Mutating an antibody Fv against a LigA-domain protein from Emcibacter

The target was an Emcibacter protein containing the LigA subunit domain of the extradiol ring-cleavage dioxygenase LigAB, and the sequence may be just one domain of it.

Target: MSINAIEKLLWQVSVNPAEAQALREDAASCLSRYRLDEKERSLVSGWQLRAMLDSGVHPMVLLMAYAAVNGPEAGMKYAEEIHKPQA

Starting Fv: VH: EVQLVESGGGLVKPGGSLRLSCAASGFTFNNYIMHWVRQAPGKGLEWVSSILAFINLTYYADSVKGRFTISRDNSGNSLFLQMNSLRVEDTAVYYCAREAFEYEDGRVQAGLYNWGQGTLVTVSS VL: QSVLTQTPSASGTPGQRVTISCSGSRSNVGAYGAYWFQQFPGAAPQLLIYRNNIRRSGVPARFSGSKSDTSASLAISGLRSEDEAHYYCAADGPVAILTVFGGGTKVTVL

Predicted structure:
Amino acid sequence: MSINAIEKLLWQVSVNPAEAQALREDAASCLSRYRLDEKERSLVSGWQLRAMLDSGVHPMVLLMAYAAVNGPEAGMKYAEEIHKPQA
Amino acid sequence: EVQLVESGGGLVKPGGSLRLSCAASGFTFNNYIMHWVRQAPGKGLEWVSSILAFINLTYYADSVKGRFTISRDNSGNSLFLQMNSLRVEDTAVYYCAREAFEYEDGRVQAGLYNWGQGTLVTVSS
Amino acid sequence: QSVLTQTPSASGTPGQRVTISCSGSRSNVGAYGAYWFQQFPGAAPQLLIYRNNIRRSGVPARFSGSKSDTSASLAISGLRSEDEAHYYCAADGPVAILTVFGGGTKVTVL
Repeated sequence: MSINAIEKLLWQVSVNPAEAQALREDAASCLSRYRLDEKERSLVSGWQLRAMLDSGVHPMVLLMAYAAVNGPEAGMKYAEEIHKPQA
Repeated sequence: EVQLVESGGGLVKPGGSLRLSCAASGFTFNNYIMHWVRQAPGKGLEWVSSILAFINLTYYADSVKGRFTISRDNSGNSLFLQMNSLRVEDTAVYYCAREAFEYEDGRVQAGLYNWGQGTLVTVSS
Repeated sequence: QSVLTQTPSASGTPGQRVTISCSGSRSNVGAYGAYWFQQFPGAAPQLLIYRNNIRRSGVPARFSGSKSDTSASLAISGLRSEDEAHYYCAADGPVAILTVFGGGTKVTVL
């Protein structure tokens, strides 16, 4: 798995409101425009924050994209989500 | 050339207020995450506050929460820090800094690439 | 006390290698990696290294960074008199923003 394609998508979502909206409205269609394998698409569509960070995705671009798609309240809770104890 | 110029520092009594400004030029201000970092005389660096690009989401150090407010005016290429209920321990040089946040060579570039020269805030009786 | 612990000082003669250490935790350096800044007296800090070991464009190759578990290191090889400065490590903090700094290391060139 290469994080380069994930970071490209996340950066585009971060800086382009139309792309954030596209991901929010139809994730499958949006993700199909990027060179992502099935595992990578699952990480993004499921917002598997810790898994993406553990794979080496930069925390700032992940925060920016997460907040752009899910709203500022989700962005405020981001630190809690990535530091929660795993079951 | 990227330039960041802070202003608004000065001498103020405890409990007072100041508003710091950072004038930005040489880049598309709207696209960049901005930060305030301070340094007490003879001491190290301390993060104060950040404001994200595109989304008006703000973050504060615990030591300043409820007292300081970061804001930006994208049309005027300016970053602000409203400082209320100032304390002696807020005495520092305050720096404005720009996050890189660009995608190049298959990765996100990060870090505080550009800094102003700072503005001194002195809180003293 | 600073969140990241740095060696307070280091020294060397011209041409030597100087290494600066930075001890963090799983919630900062361990989770997100490290940054390094250089600060000359009376000046603002300047970024040298981000994402542990990536040099900012224009930073000489004699500056190198590394990370092991929750600790980071900056090495200066071929030490020069102009390298005399304070060096700060930093990391992204709990909010995934660069919010955590070390106390600084003064490098003296003898």

The site was mostly helical. It comprised a polar stretch around Asn4, Glu7 and Lys8, a hydrophobic surface including Trp11, Met60, Val61, Leu63 and Met64, and a short loop carrying His58. Numbering is sequential along each chain rather than by an antibody scheme. Binder residues are marked VH or VL, and unmarked residues are the target's. Plausible as they may look, all the structures and binding effects here were computed, never measured.

1. VH Phe54Lys with VL Ala31Leu/Ile97Arg was predicted to be unfavorable relative to the starting design, the first running best. VL Ile97 had rested on Met60, whereas the arginine found no steady partner, perhaps because a charge suited that surface poorly. The other two positions stayed peripheral, and the VL Tyr35 and VL Arg51 hydrogen bonds to His58 and the Gly56 backbone disappeared.

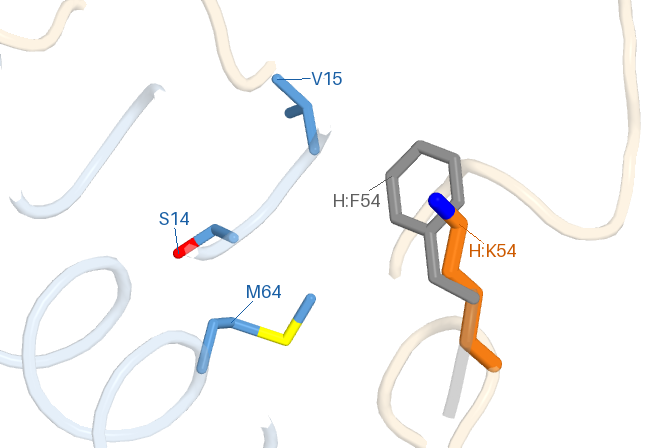
VH Phe54Lys beside Ser14, Val15 and Met64, with the old side chain gray, the new one orange and target residues blue, as in all the close-ups. These views use one predicted model apiece and draw its polar contacts as dashes; a bond that most other predictions lack is treated as absent in the text.

2. With VH Leu52Trp and VL Tyr32Leu/Arg51Ser, modelled binding fell far below the running best. No reliable pose emerged. VH Leu52 had lain against Leu63 and Met64, where an indole might not fit, and VL Tyr32 against Leu53 and Pro59. Serine could not reproduce the VL Arg51 salt bridge to Glu7.

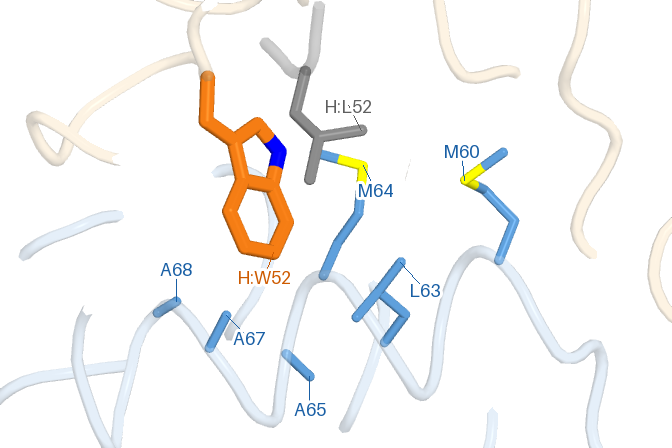
VH Leu52Trp near Met60, Leu63 and Met64.

3. Once VH Phe54Ser/Tyr103Trp and VL Gly93Asp were in the sequence, expected affinity was much lower. The pose shifted, and VH Trp103 lacked the tyrosine's Trp11 contact and its hydrogen bond to the Asn4 backbone. Glu7 paired with VH Arg107 instead of VL Arg51. Neither the new serine nor the aspartate held a contact.

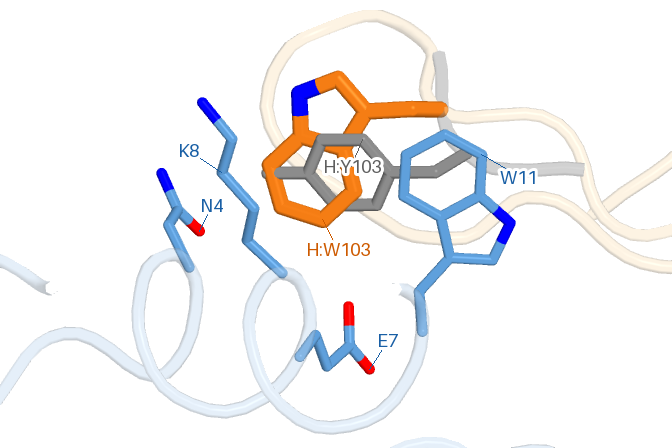
VH Tyr103Trp among Asn4, Glu7, Lys8 and Trp11.

4. Following VH Tyr103Glu/Gly106His and VL Pro94Met, the Fv was predicted to bind far more weakly. It could not be placed with confidence. The ring of VH Tyr103 had covered Glu7, Lys8 and Trp11, and glutamate would both remove that surface and bring a like charge near Glu7. The loss of VL Pro94, which had sat on His83, may also have mattered.

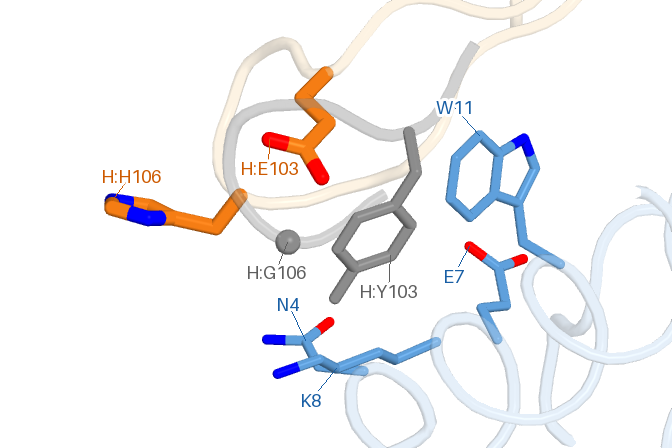
VH Tyr103Glu/Gly106His laid onto the earlier pose, by Asn4, Glu7, Lys8 and Trp11.

5. VH Ile55Leu with VL Pro94Ile gave a predicted worse binder. The leucine kept the contact with Ala67, but VL Ile94 only grazed His83, against which the compact proline ring had packed. A new salt bridge from VH Arg107 to Glu7 evidently did not compensate.

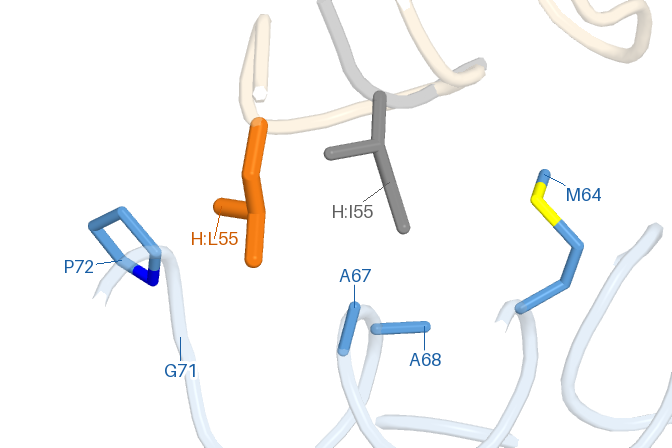
VH Ile55Leu near Met64, Ala67 and Pro72.

6. For VH Ile55Leu/Glu102Pro/Tyr103Trp, the computed outcome was a large loss of engagement. No dependable pose was found. VH Glu102 had only brushed Trp11, but proline restricts the backbone and might have distorted CDR-H3 between VH Phe101 and VH position 103, both of which lay on Trp11.

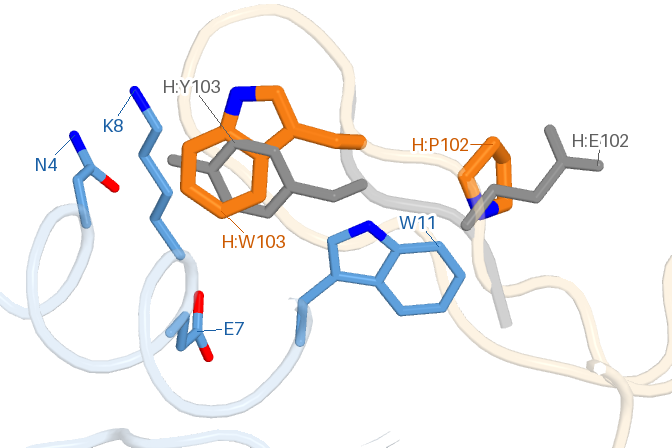
VH Glu102Pro/Tyr103Trp beside Asn4, Glu7, Lys8 and Trp11.

7. The predicted effect of VL Tyr32Asn/Ala96Leu was strongly unfavorable. The small, polar asparagine gave up the tyrosine's packing on Leu53 and Pro59, while VL Leu96 kept Pro59 but lost Tyr78. The pose moved, and the VL Tyr35 hydrogen bond to His58 broke. New VH Arg107 contacts with Ile3, Glu7 and Gly56 did not make up for this.

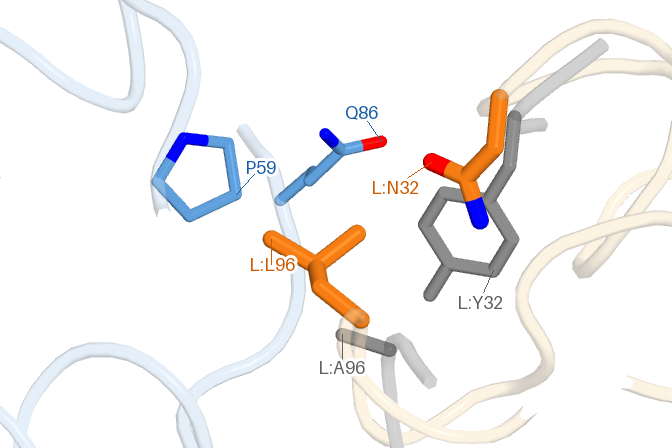
VL Tyr32Asn/Ala96Leu near Pro59 and Gln86, with the old binder laid onto the new pose.

8. After VH Tyr103Asn/Gly106Ser and VL Tyr32Asn, modelled binding dropped steeply. The mutant had no trustworthy pose. Two rings, one on Trp11 and its neighbors and one on Leu53 and Pro59, had become short amides, which probably left too little surface to pack at either place.

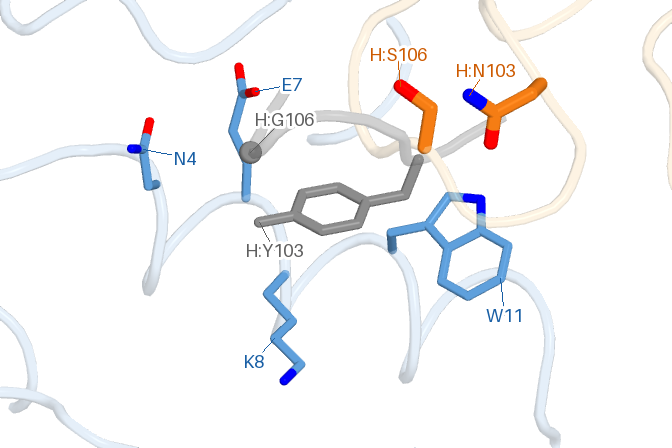
VH Tyr103Asn/Gly106Ser laid onto the earlier pose, by Asn4, Glu7, Lys8 and Trp11.

9. With VH Ile55Ala/Tyr59Phe and VL Arg51His in place, predicted affinity was far lower. Histidine, shorter and mostly uncharged, lost the arginine's salt bridge to Glu7 and hydrogen bond to Gly56, and hardly reached His58. VL Tyr35 also let go of His58. In CDR-H2, VH position 55 exchanged Ala67 for Pro72, and VH position 59 exchanged Leu63 for Ala79.

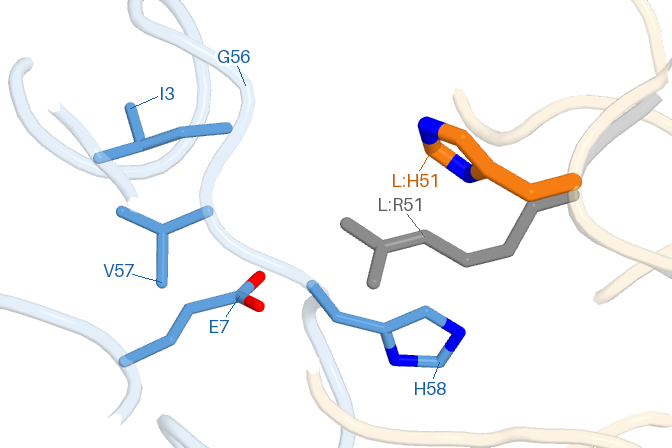
VL Arg51His near Glu7, Gly56 and His58.

10. Following VH Tyr103Trp/Arg107Phe and VL Pro94Gln, the Fv was expected to bind more weakly. VH Trp103 packed from Asn4 to Trp11, and VL Gln94 hydrogen-bonded to His83, but VH Phe107 found no partner. VH Val108 lost its packing and backbone hydrogen bond with Glu7, and VL Arg51 its bond to Gly56. Those losses may have outweighed the gains.

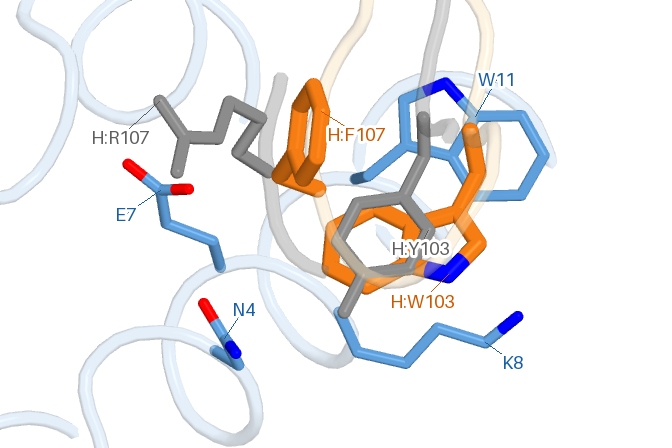
VH Tyr103Trp/Arg107Phe by Asn4, Glu7, Lys8 and Trp11.

11. VH Phe101Thr/Gly106Pro with VL Tyr35Val was, by prediction, a much worse binder. No convincing complex formed. VH Phe101 had nestled among Trp11, Ser14, Met60, Val61 and Met64, a space threonine was probably too small to fill. Valine could not hydrogen-bond to His58 as VL Tyr35 had, and the proline may have strained CDR-H3.

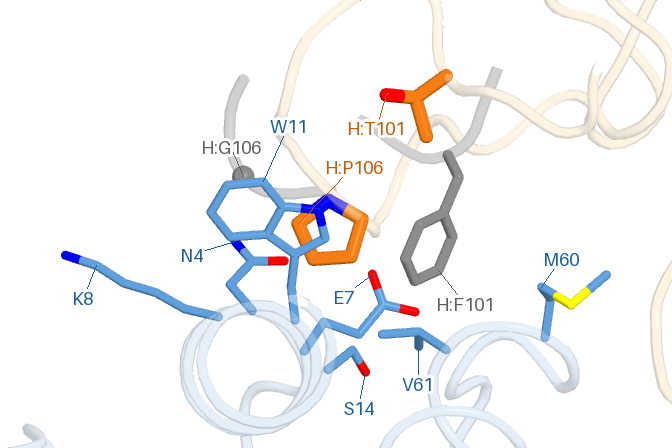
VH Phe101Thr/Gly106Pro laid onto the earlier pose, near Trp11, Ser14, Met60 and Val61.

12. The computed outcome of VH Tyr103Trp/Val108Phe with VL Ala31Gly was an improvement, making this mutant the running best. VH Val108 had touched Glu7 and Val61, and the larger phenylalanine reached Trp11, His58 and Val61. VH Trp103 packed on Asn4, Glu7, Lys8 and Trp11, and VH Phe101 gained a backbone hydrogen bond to Trp11. Fuller aromatic packing plausibly repaid the hydrogen bonds lost at the two mutated VH positions, while VL position 31 stayed out of contact. VH Tyr103Trp had also appeared in three losing mutants, so its value apparently depended on its companions.

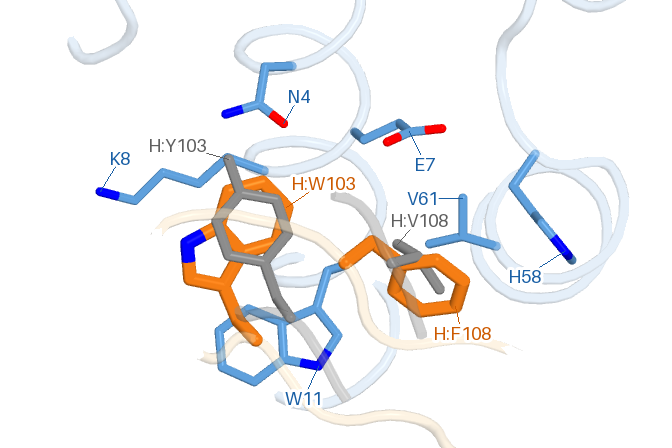
VH Tyr103Trp/Val108Phe against Glu7, Trp11, His58 and Val61.

13. Against the new running best, VH Ile33Phe with VL Ile97Lys was predicted to be very unfavorable. The pose became unreliable. Both isoleucines had rested on Met60, with VH Ile33 also on Met64. The ring may have crowded the methionines, and lysine, like arginine earlier, brought a charge to a nonpolar surface.

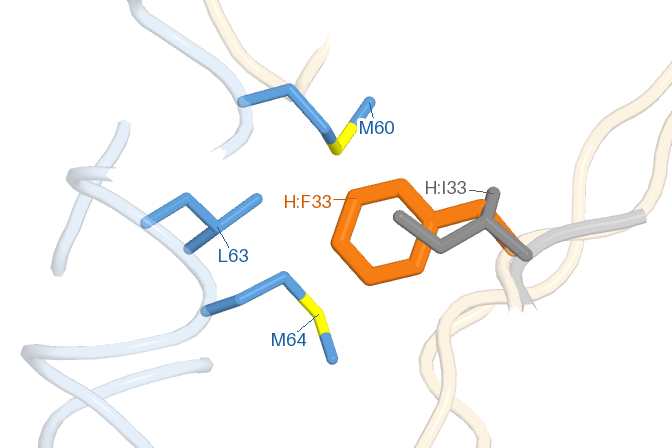
VH Ile33Phe laid onto the earlier pose, by Met60, Leu63 and Met64.

14. With VH Gly106Leu and VL Tyr32Leu/Tyr35Ser, modelled binding moved sharply downward. VH Gly106 had made a backbone hydrogen bond to Asn4, which the leucine merely skimmed. VL Leu32 kept Pro59 but lost Leu53, and VL Ser35 seemed too short to reach His58. CDR-H2 also lost contacts with Met64, Gly75 and Met76.

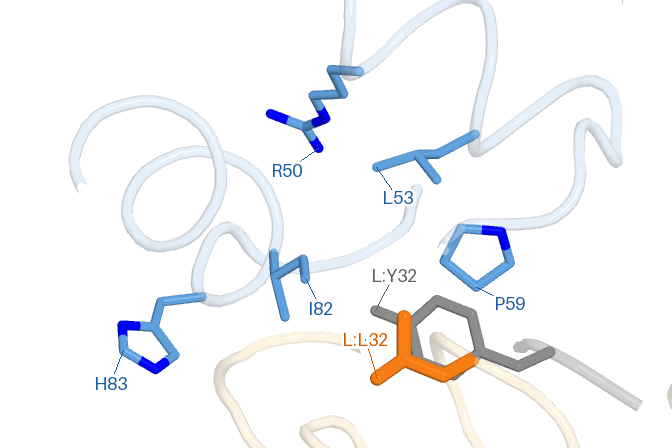
VL Tyr32Leu near Leu53, Pro59 and His83.

15. Once VH Asn56Gly/Gln109Arg was introduced, predicted affinity was higher, and the mutant became the running best. Neither position held a steady target contact before or after. Elsewhere, VL Asp92 gained a hydrogen bond to His58, VL Ala96 traded Tyr78 for Met60, and VH Ile55 left Ala67. The loops may have settled differently, but the contacts did not clearly explain the gain.

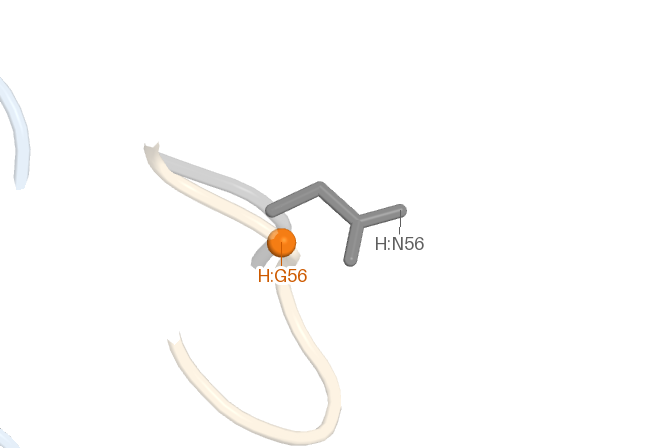
VH Asn56Gly, with no target residue close enough to draw.

16. Following VH Leu52Val/Leu57Trp/Trp103Val, the Fv was expected to bind much more weakly. No secure pose remained. The valines would offer less surface to Leu63 and Met64 and to the helix bearing Trp11, while tryptophan may have been too bulky where VH Leu57 had lain on Gly75 and Met76.

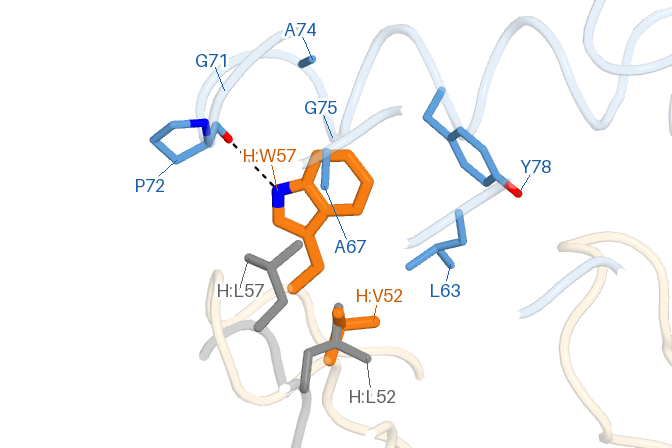
VH Leu52Val/Leu57Trp near Leu63, Ala67 and Gly75.

The overall best was mutant 15, carrying VH Asn56Gly/Tyr103Trp/Val108Phe/Gln109Arg and VL Ala31Gly. Its interface was confidently modelled, and it was predicted to bind far better than the start.

Final Fv: VH: EVQLVESGGGLVKPGGSLRLSCAASGFTFNNYIMHWVRQAPGKGLEWVSSILAFIGLTYYADSVKGRFTISRDNSGNSLFLQMNSLRVEDTAVYYCAREAFEWEDGRFRAGLYNWGQGTLVTVSS VL: QSVLTQTPSASGTPGQRVTISCSGSRSNVGGYGAYWFQQFPGAAPQLLIYRNNIRRSGVPARFSGSKSDTSASLAISGLRSEDEAHYYCAADGPVAILTVFGGGTKVTVL

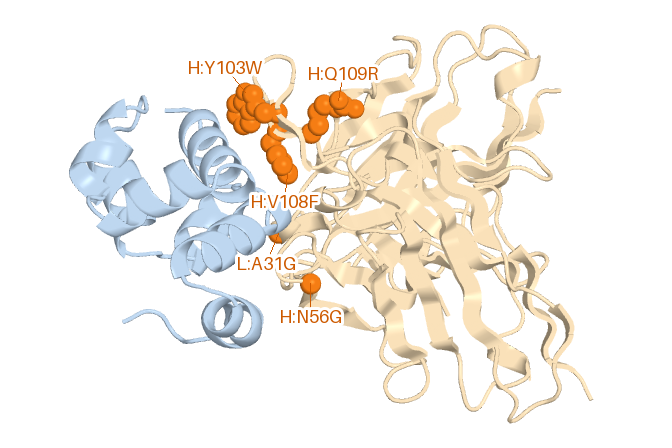
The final complex, with the target pale blue, the binder pale orange and side chains differing from the start as orange spheres.

Since mutations always came in groups, preferences at single positions remained inferences. The predictions favored an aromatic CDR-H3, with VH Phe101, Trp103 and Phe108 gathered around the target's Trp11, and a glycine at VH 106 beside Asn4. They favored medium aliphatic side chains at VH 33, VH 52 and VL 97 over Met60, Leu63 and Met64, and at VH 57 over Gly75 and Met76.

Around the His58 loop, the favored arrangement had VL Tyr32 on Leu53 and Pro59, VL Tyr35 and VL Asp92 hydrogen-bonded to His58, and VL Arg51 linking Glu7 with Gly56. Compact VL Pro94 and VL Ala96 lay on His83 and Pro59, respectively. The predictions argued against shrinking the interface aromatics, replacing VL Arg51, placing charge beside Met60, putting large rings at the aliphatic VH positions, or introducing proline into CDR-H3.